The target was the HTH-type transcriptional regulator PrtR, with the sequence: MKLETFADRLNFAMNEGGYTQASLGQAIGMSQPSVWKLTTGKTQNTRKMYQIAKVLGVRPEWLEEGSGPMREGPATEQSPNASTFKFSHLKVKEWESLDEKERDEYVEVPLLNISLSAGNGGYVIDESSEFGLTFRHYYLKKVGVPIAAARVVRVTGNSMEPTLHDGDVVGVNTQDTVIRDGKTYAIRQGELLRVKILIATPQTVIIRSINREEYPDETMTKEEFSDGVEVIGRVFWSSHTW

The starting design was a 68-residue minibinder: MKKQRYLFEDEDGDKYVATIFEMDDYVQFYLYDVAEDTGYNLELPGKNLEELKKAYKKFKEKIEETVQ

A model of the two together, with the target as the first chain:
């Protein structure tokens, strides 16, 4: 019996502790299907690693990586500062030090900006990898956003408060440009990139801010909207300013 | 302006991708929570590894407050 994978170690520890997928899920606040994904190797990463290890009575390093003994022994606390050995600390790796396999879990999503076209006096959308953000490849797949269509847009101003603040970033699916009422979109109006709720009625398009007390609805005919507004794509993700 | 990226891993094994934009007199910090696929941003003084560790701890504490 070889405990070479996270799933192998998890199943072994569950069996020794008398846990089913359902009872472990109950103990750690995780659904039985989510536990099933861990036990079958469908998912190898979880925010609940420490909680799982505590419930099963095993060391988190052993459970996650197979490092060291399965369980704590008295001898493992023999550092000059024993409490320091018992407490995990942050591990920080520079991105350039990651191997190709580690980096392949992630994709860089470019930032959209507006710039003035040199040739015809109009404004155009351009893209910057320099200001782009990193996303998990699996997450874009999970939410149905093609990598090639994923972009980020920076929120400016307070019109989408309290949900979005100045400096937040939104993820935008540029292939999803058909208005679905009440959904949030990135749009372009002239030199402005805006993040707003869109509502299409039979006669009009309403551009809505979440901060409605300061920013009332902007109502346009469909002709005015199509002439003056480009729908860039639907928002699928946002960051949070602290 | 200069961009740098780091992978953080906490004691529970949770991973975060930090993207750091170095401005003239401050640092804009974005933290991507790999397990939750959520993002956080903060303006930071300084640029060294110890400041990054402090920022991560601050973000982790803030995340826990937000979830409660």
């Amino acid at each position: 019996m070889k405990l070479e994978t996270f799933a192998d170690r998890l199943n072994f520890a569950m069996n020794e502790g008398g846990y089913t997928q359902a009872s472990l899920g109950q103990a750690i606040g995780m659904s039985q299907p989510s536990v099933w994904k861990l036990t079958t190797g469908k998912t190898q990463n979880t925010r609940k690693m420490y909680q799982i290890a505590k419930v099963l009575g095993v060391r988190p390093e052993w459970l996650e990586e197979g490092s060291g003994p399965m369980r704590e022994g008295p001898a493992t606390e023999q550092s000059p500062n024993a409490s320091t050995f018992k407490f995990s600390h942050l591990k920080v790796k520079e991105w350039e030090s990651l191997d190709e396999k580690e980096r392949d879990e992630y994709v860089e999503v470019p930032l959209l900006n507006i710039s003035l076209s040199a040739g015809n006096g109009g404004y155009v959308i351009d893209e910057s990898s320099e200001f782009g953000l990193t996303f998990r490849h699996y997450y874009l797949k999970k939410v149905g956003v093609p990598i090639a269509a994923a972009r980020v847009v920076r929120v400016t101003g307070n019109s989408m408060e309290p949900t979005l603040h100045d400096g937040d970033v939104v993820g935008v699916n540029t292939q999803d440009t058909v208005i679905r009422d009440g959904k949030t979109y990135a749009i372009r109006q002239g030199e402005l990139l805006r993040v707003k709720i869109l509502i299409a009625t039979p006669q009009t398009v309403i551009i809505r801010s979440i901060n409605r007390e300061e920013y009332p609805d902007e109502t346009m005919t469909k002709e005015e909207f199509s002439d003056g507004v480009e729908v860039i794509g639907r928002v699928f993700w946002s960051s949070h300013t602290w | 302006m200069k961009k740098q990226r780091y992978l953080f891993e906490d004691e529970d094994g949770d991973k975060y991708v930090a993207t750091i934009f170095e401005m003239d007199d401050y640092v804009q910090f974005y933290l991507y929570d790999v397990a939750e696929d959520t993002g956080y941003n903060l303006e930071l003084p300084g640029k060294n590894l110890e400041e990054l560790k402090k920022a991560y701890k601050k973000f982790k504490e803030k995340i826990e407050e937000t979830v409660q």

The site spanned several strands and loops of PrtR. The binder's first strand paired with target residues K91 to W95, and its fourth with the target's tail at H240 and W242. Between them, the middle strands covered a largely hydrophobic stretch of the target from F131 to F135. All structures and changes in binding described here were predicted by computer, not measured at the bench. Each step made substitutions in the working design, the best binder so far, and was compared with it.

Step 1 was E9→P + I63→V. Binder E9 had shared a backbone hydrogen bond with target K91, while I63, in the helix, grazed target W242. The modelled interface deteriorated, and the binder could not be placed reliably. Proline lacks an amide hydrogen and may have disrupted strand pairing, although its effect was not isolated.

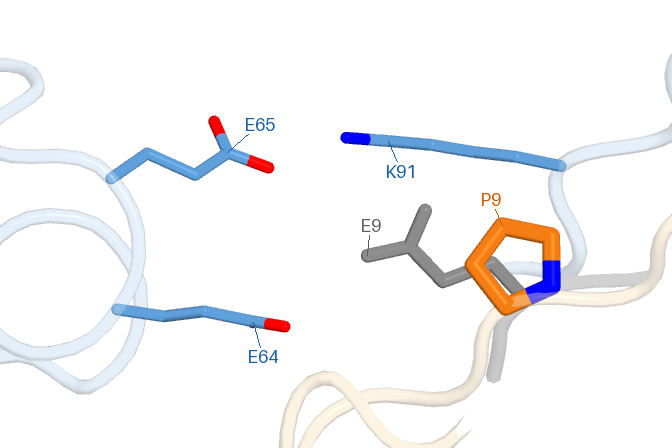
E9→P is overlaid on the earlier pose, with the old side chain gray, the new one orange and target E64, E65 and K91 blue. Dashes in these pictures mark polar contacts in a single prediction; a bond that most other predictions lack is treated as absent in the text.

Step 2 combined R5→Y + F21→Y. In the first strand, R5 had lain against target W95, formed a salt bridge with E108 and hydrogen-bonded to T134. In the second, F21 had rested on target F131 and L133. The modelled interface deteriorated sharply, leaving no trustworthy pose. Tyrosine cannot supply arginine's positive charge, which plausibly contributed.

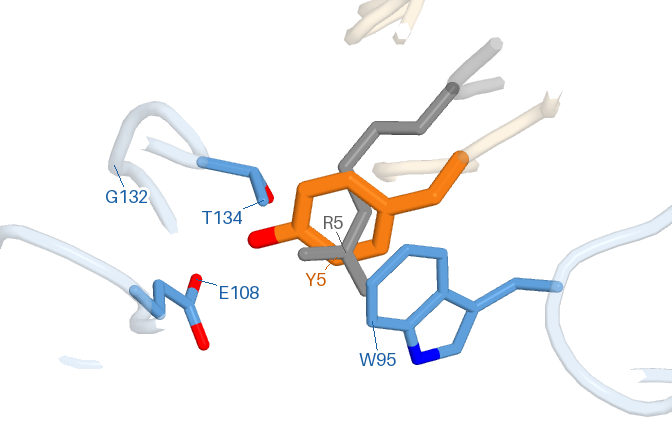
R5→Y is shown with target W95, E108, G132 and T134.

In step 3, F21→R + N41→Q changed the same phenylalanine and a fourth-strand asparagine that had hydrogen-bonded to target S239 and T241. A large deterioration followed, and the binder's position was uncertain. A charge beside hydrophobic side chains, or an amide too long for its partners, could have been responsible.

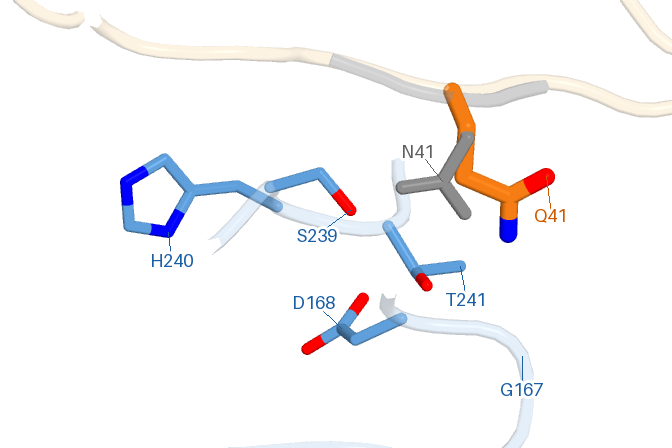
N41→Q is overlaid on the earlier pose near target S239, H240 and T241.

Step 4 tested F21→Y alone, at the contact with target F131 and L133. The modelled interface deteriorated, though less than in step 2, suggesting that R5→Y had done additional harm there. Without a dependable pose, the cost of the added hydroxyl remained unexplained.

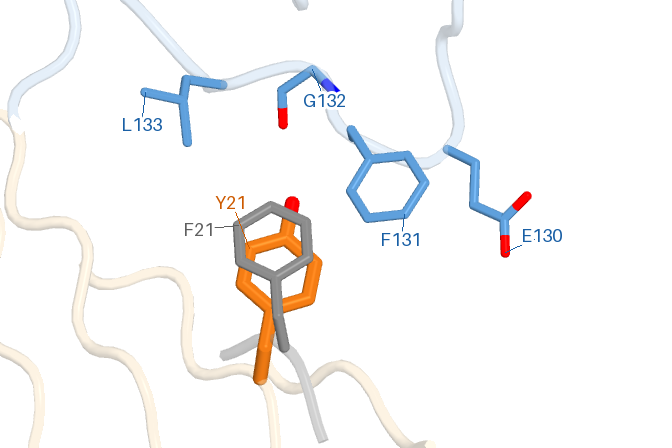
F21→Y is overlaid on the earlier pose beside target E130 to L133.

Step 5 made G39→N + N41→L. Both old residues had paired through their backbones with the target's tail, where N41 also bonded to S239 and T241. The modelled interface deteriorated, and no clear placement emerged. Leucine cannot make side-chain hydrogen bonds, and asparagine may have crowded the space at glycine.

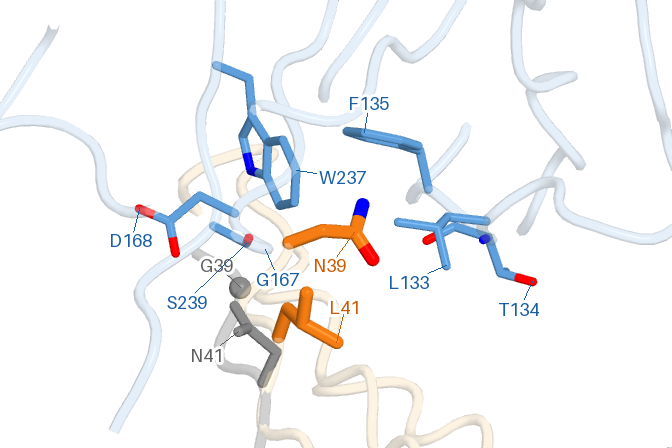
G39→N + N41→L is overlaid on the earlier pose near target F135, G167, W237 and S239.

Step 6, Q28→F, replaced a third-strand glutamine that had no lasting contact with the target. The modelled interface improved, and this became the working design. The new ring lay against target F131 and R154, while binder Y30 traded contact with target V169 for T134. Phenylalanine probably extended the hydrophobic patch, since it can pack against both another ring and the flat face of an arginine.

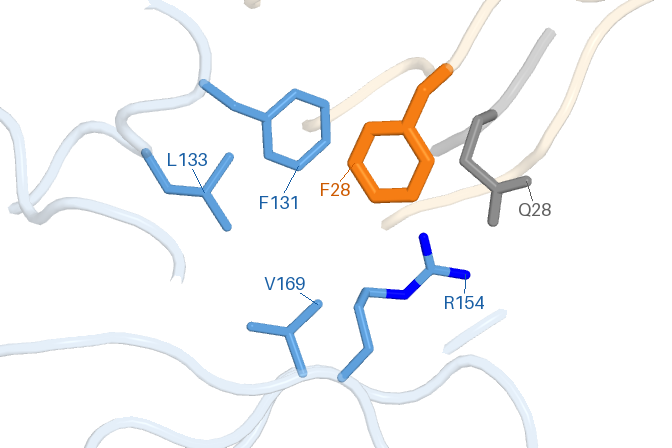
Q28→F is shown with target F131, L133, R154 and V169.

Step 7 was L49→I, at a helix residue that had touched target V92. The modelled interface was essentially unchanged, and leucine was retained. Isoleucine made no persistent contact, suggesting that the touch on V92 mattered little.

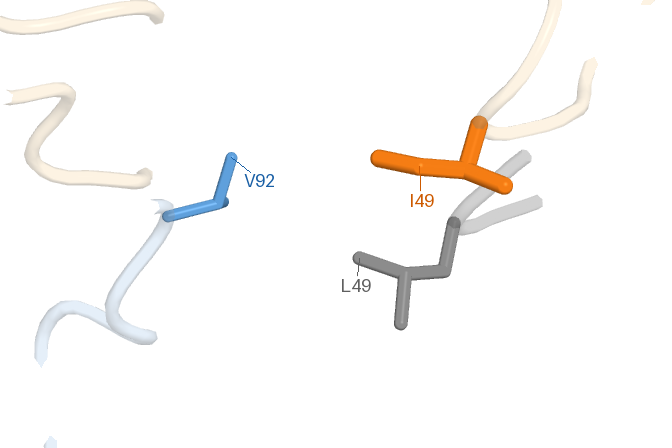
L49→I is shown beside target V92.

Step 8 introduced L52→Y + T66→V at helix positions that had no regular partner on the target. The modelled interface held level, so neither was kept. Although the pose shifted, neither new side chain engaged the target.

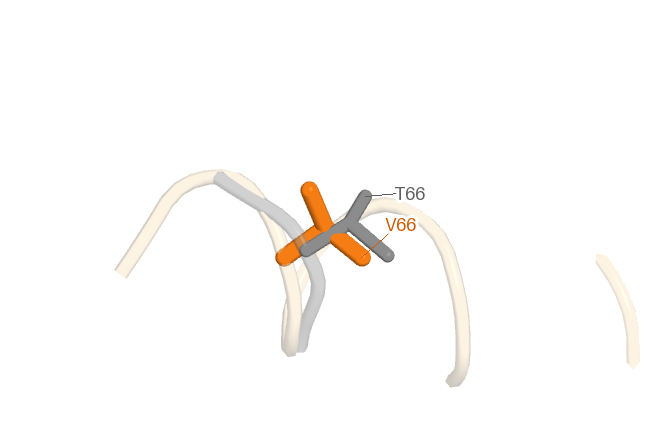
T66→V is shown with the old binder overlaid on the new pose and no target residue close enough to draw.

Step 9 joined D37→Y + G39→H + F59→L. Binder D37 had formed a salt bridge with target R136, G39 had paired with target H240, and F59 had leaned on target W242. The modelled interface deteriorated. In a shifted pose, Y37 touched target R136 and Y139 without a salt bridge, H39 met target L133, F135 and V169 instead of H240, and L59 lost contact. The new packing apparently did not repay the losses, but no single substitution could be blamed.

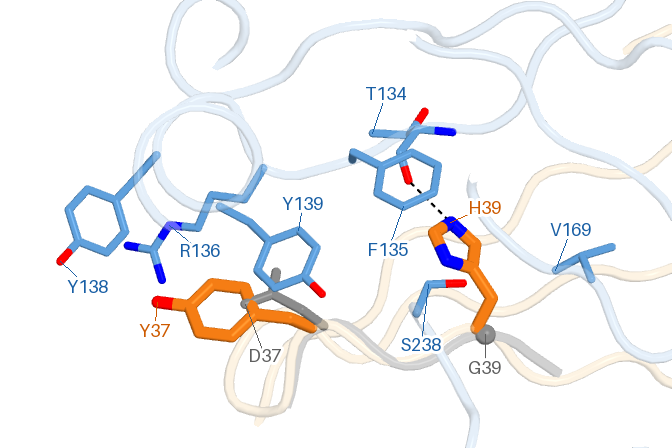
D37→Y + G39→H is shown near target F135, R136, Y139 and V169.

In step 10, F21→Y + V34→T altered the ring on target F131 and L133 and a loop residue on target Y106. The modelled interface stayed about the same, and the pair was not adopted. Y21 kept target F131 and hydrogen-bonded to the G132 backbone, while T34 touched target Y106 and R136. Tyrosine was thus tolerated here, unlike in step 4, perhaps owing to binder F28 or T34.

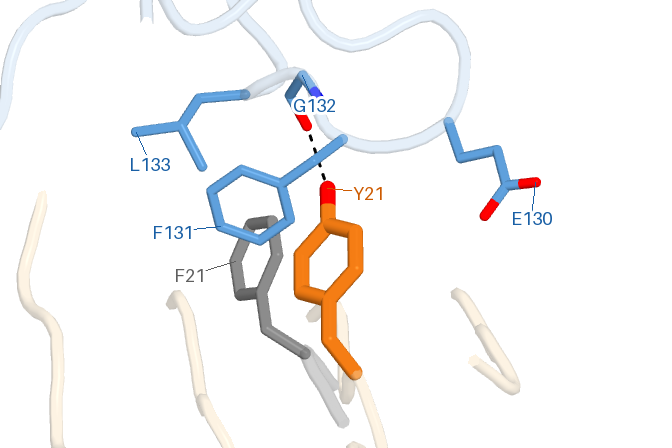
F21→Y is shown with target E130, F131, G132 and L133.

Step 11 made D37→E + Y56→W, changing the partner of target R136 and a helix residue resting on target L90. This time the modelled interface deteriorated. E37 formed its salt bridge with target K142 instead, and W56 found no stable contact. Either the longer acid or the bulkier ring may have fitted poorly.

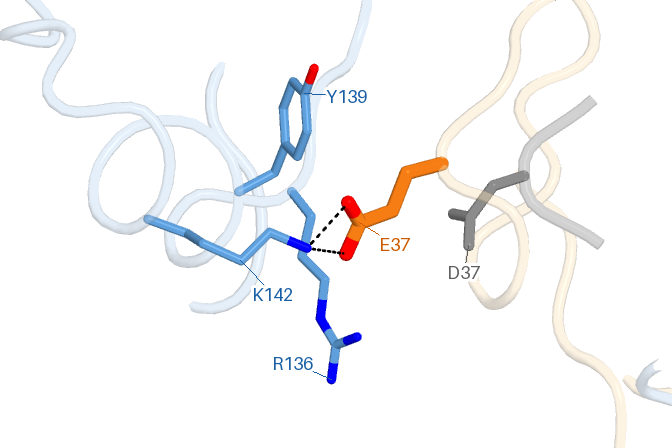
D37→E is shown with target R136, Y139 and K142.

Step 12 was F21→Y + M23→N + Y40→F. Binder F21 and the loop residue M23 had both touched target F131, and Y40 had lain against target H240 and W242. The modelled interface deteriorated, and the pose moved. F40 preserved its contacts, but Y21 exchanged target L133 for hydrogen bonds to E108 and G132, and N23 disengaged. Thinner hydrophobic cover around target F131 was a plausible cause.

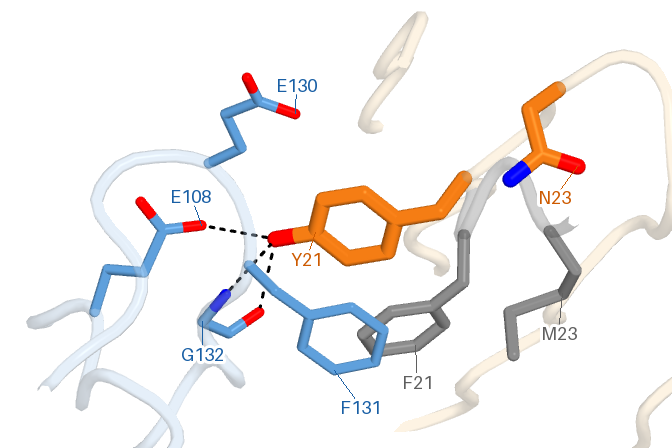
F21→Y + M23→N is shown with target E108, E130, F131 and G132.

Step 13, F28→K, replaced the ring lying against target F131 and R154. The modelled interface deteriorated. The binder shifted, that packing vanished, and the lysine sat near the similarly positive R154, so repulsion probably compounded the loss of the ring.

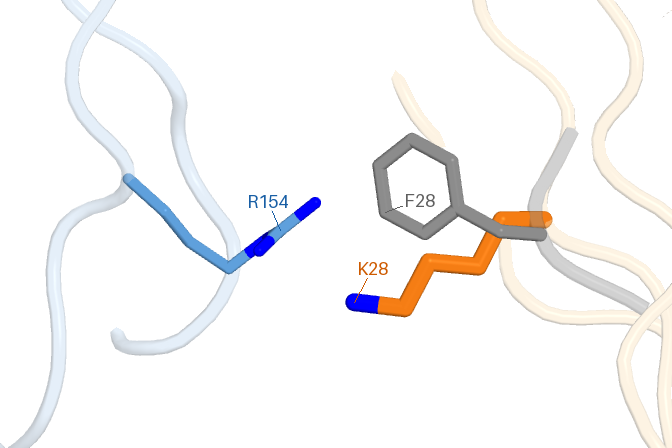
F28→K is shown beside target R154.

Step 14 combined Y40→R + F59→Y + E61→T. Y40 had touched target H240 and W242, F59 had touched W242, and E61 had no consistent partner. Little changed in the quality of the modelled interface, and the working design stood. R40 still reached target W242, whereas Y59 only brushed it, suggesting some latitude in the side chains around the tail.

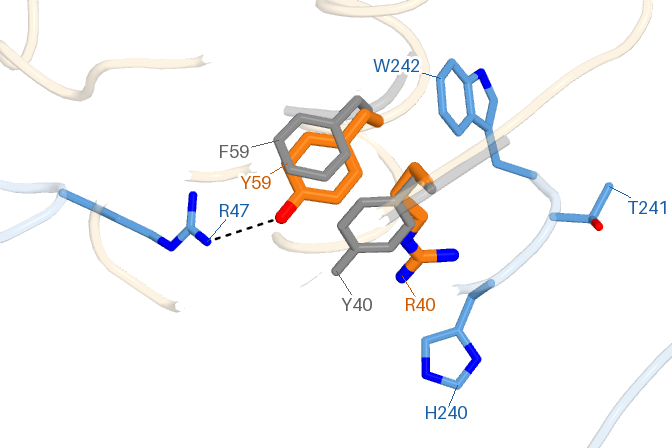
Y40→R + F59→Y is shown with target R47, H240, T241 and W242.

Step 15 introduced R5→K + F28→N + K60→M. R5 had engaged target W95, E108 and T134, F28 had covered target F131 and R154, and K60 had no settled contact. The modelled interface deteriorated severely. In the altered pose, K5 retained most of arginine's interactions, including the salt bridge, while N28 and M60 made no lasting contacts. Loss of the ring was the likeliest cause, consistent with step 13, though the other substitutions could have contributed.

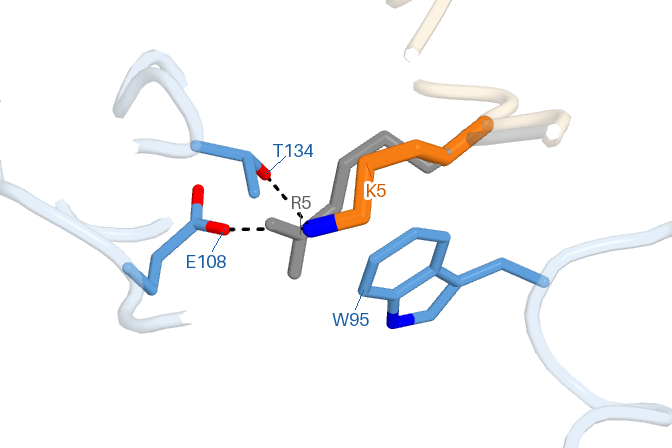
R5→K is shown with target W95, E108 and T134.

In step 16, Y56→F + V67→T changed the helix, where Y56 had rested on target L90 and V67 had no regular partner. The modelled interface improved, and both were carried forward. F56 settled against target F85 and F87, while T67 made no steady contact. Removing the hydroxyl probably suited the ring to these nonpolar neighbors, although the substitutions were not tested separately.

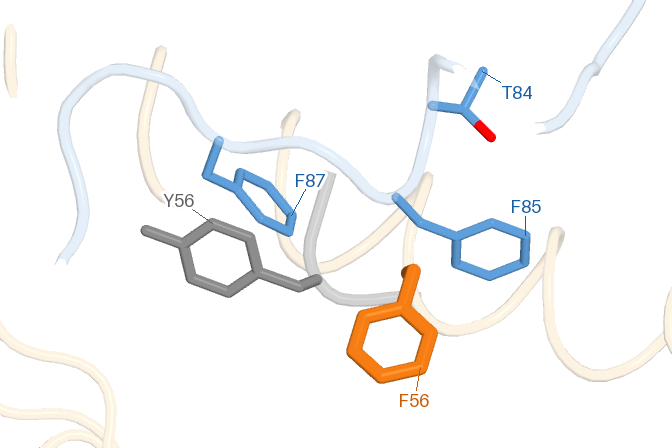
Y56→F is shown with target T84, F85 and F87.

Step 17 made T38→K + L49→I + T66→V. T38, in the fourth strand, had grazed target W237, and neither L49 nor T66 held a contact in the current working design. The modelled interface improved, and all three were kept. K38 still only grazed W237, but I49 met target E77 and V66 met target W242. Binder Q4 and Y6 also gained hydrogen bonds to the target backbone at P80 and A82. These additions may explain the gain. Because L49→I and T66→V had appeared in neutral steps earlier, any benefit from them seemed to depend on the accompanying substitutions.

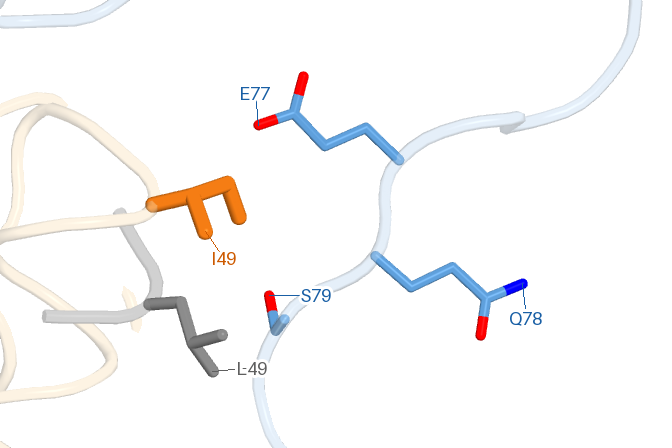
L49→I is shown with target E77, Q78 and S79.

The best design therefore carried Q28→F + T38→K + L49→I + Y56→F + T66→V + V67→T. Its interface was confidently predicted and greatly improved over the starting model.

Its sequence was: MKKQRYLFEDEDGDKYVATIFEMDDYVFFYLYDVAEDKGYNLELPGKNIEELKKAFKKFKEKIEEVTQ

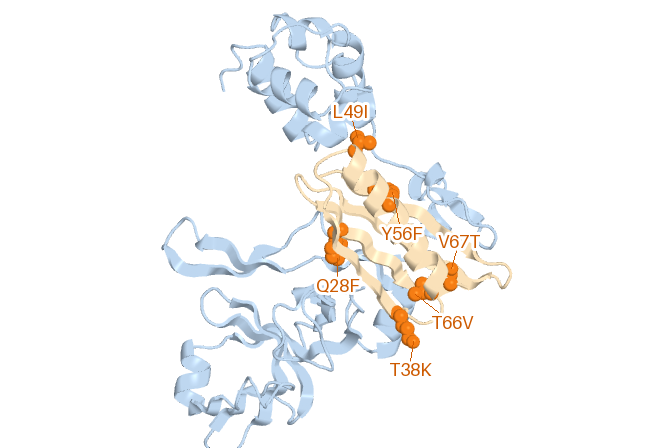
The final complex is shown with the target pale blue, the binder pale orange and the side chains that differ from the start as orange spheres.

Overall, the predictions favored a binder that paired its strands with target K91 to W95 and with the target's tail. Polar side chains supported this pairing: binder R5 opposite target E108, the short acid D37 opposite target R136, and the amide of N41 beside target S239 and T241. The clearest preference was for phenylalanine at binder position 28, against target F131 and R154, next to the nonpolar binder residues F21 and M23. In the helix, the favored design placed F56 by target F85, and F59 and V66 by target W242.

The predictions disfavored lysine near target R154, and tolerated tyrosine at binder position 21 in only one setting. Combined substitutions gave more tentative warnings against proline in the first strand, loss of charge at binder position 5, larger side chains at 37 and 39, and replacement of N41.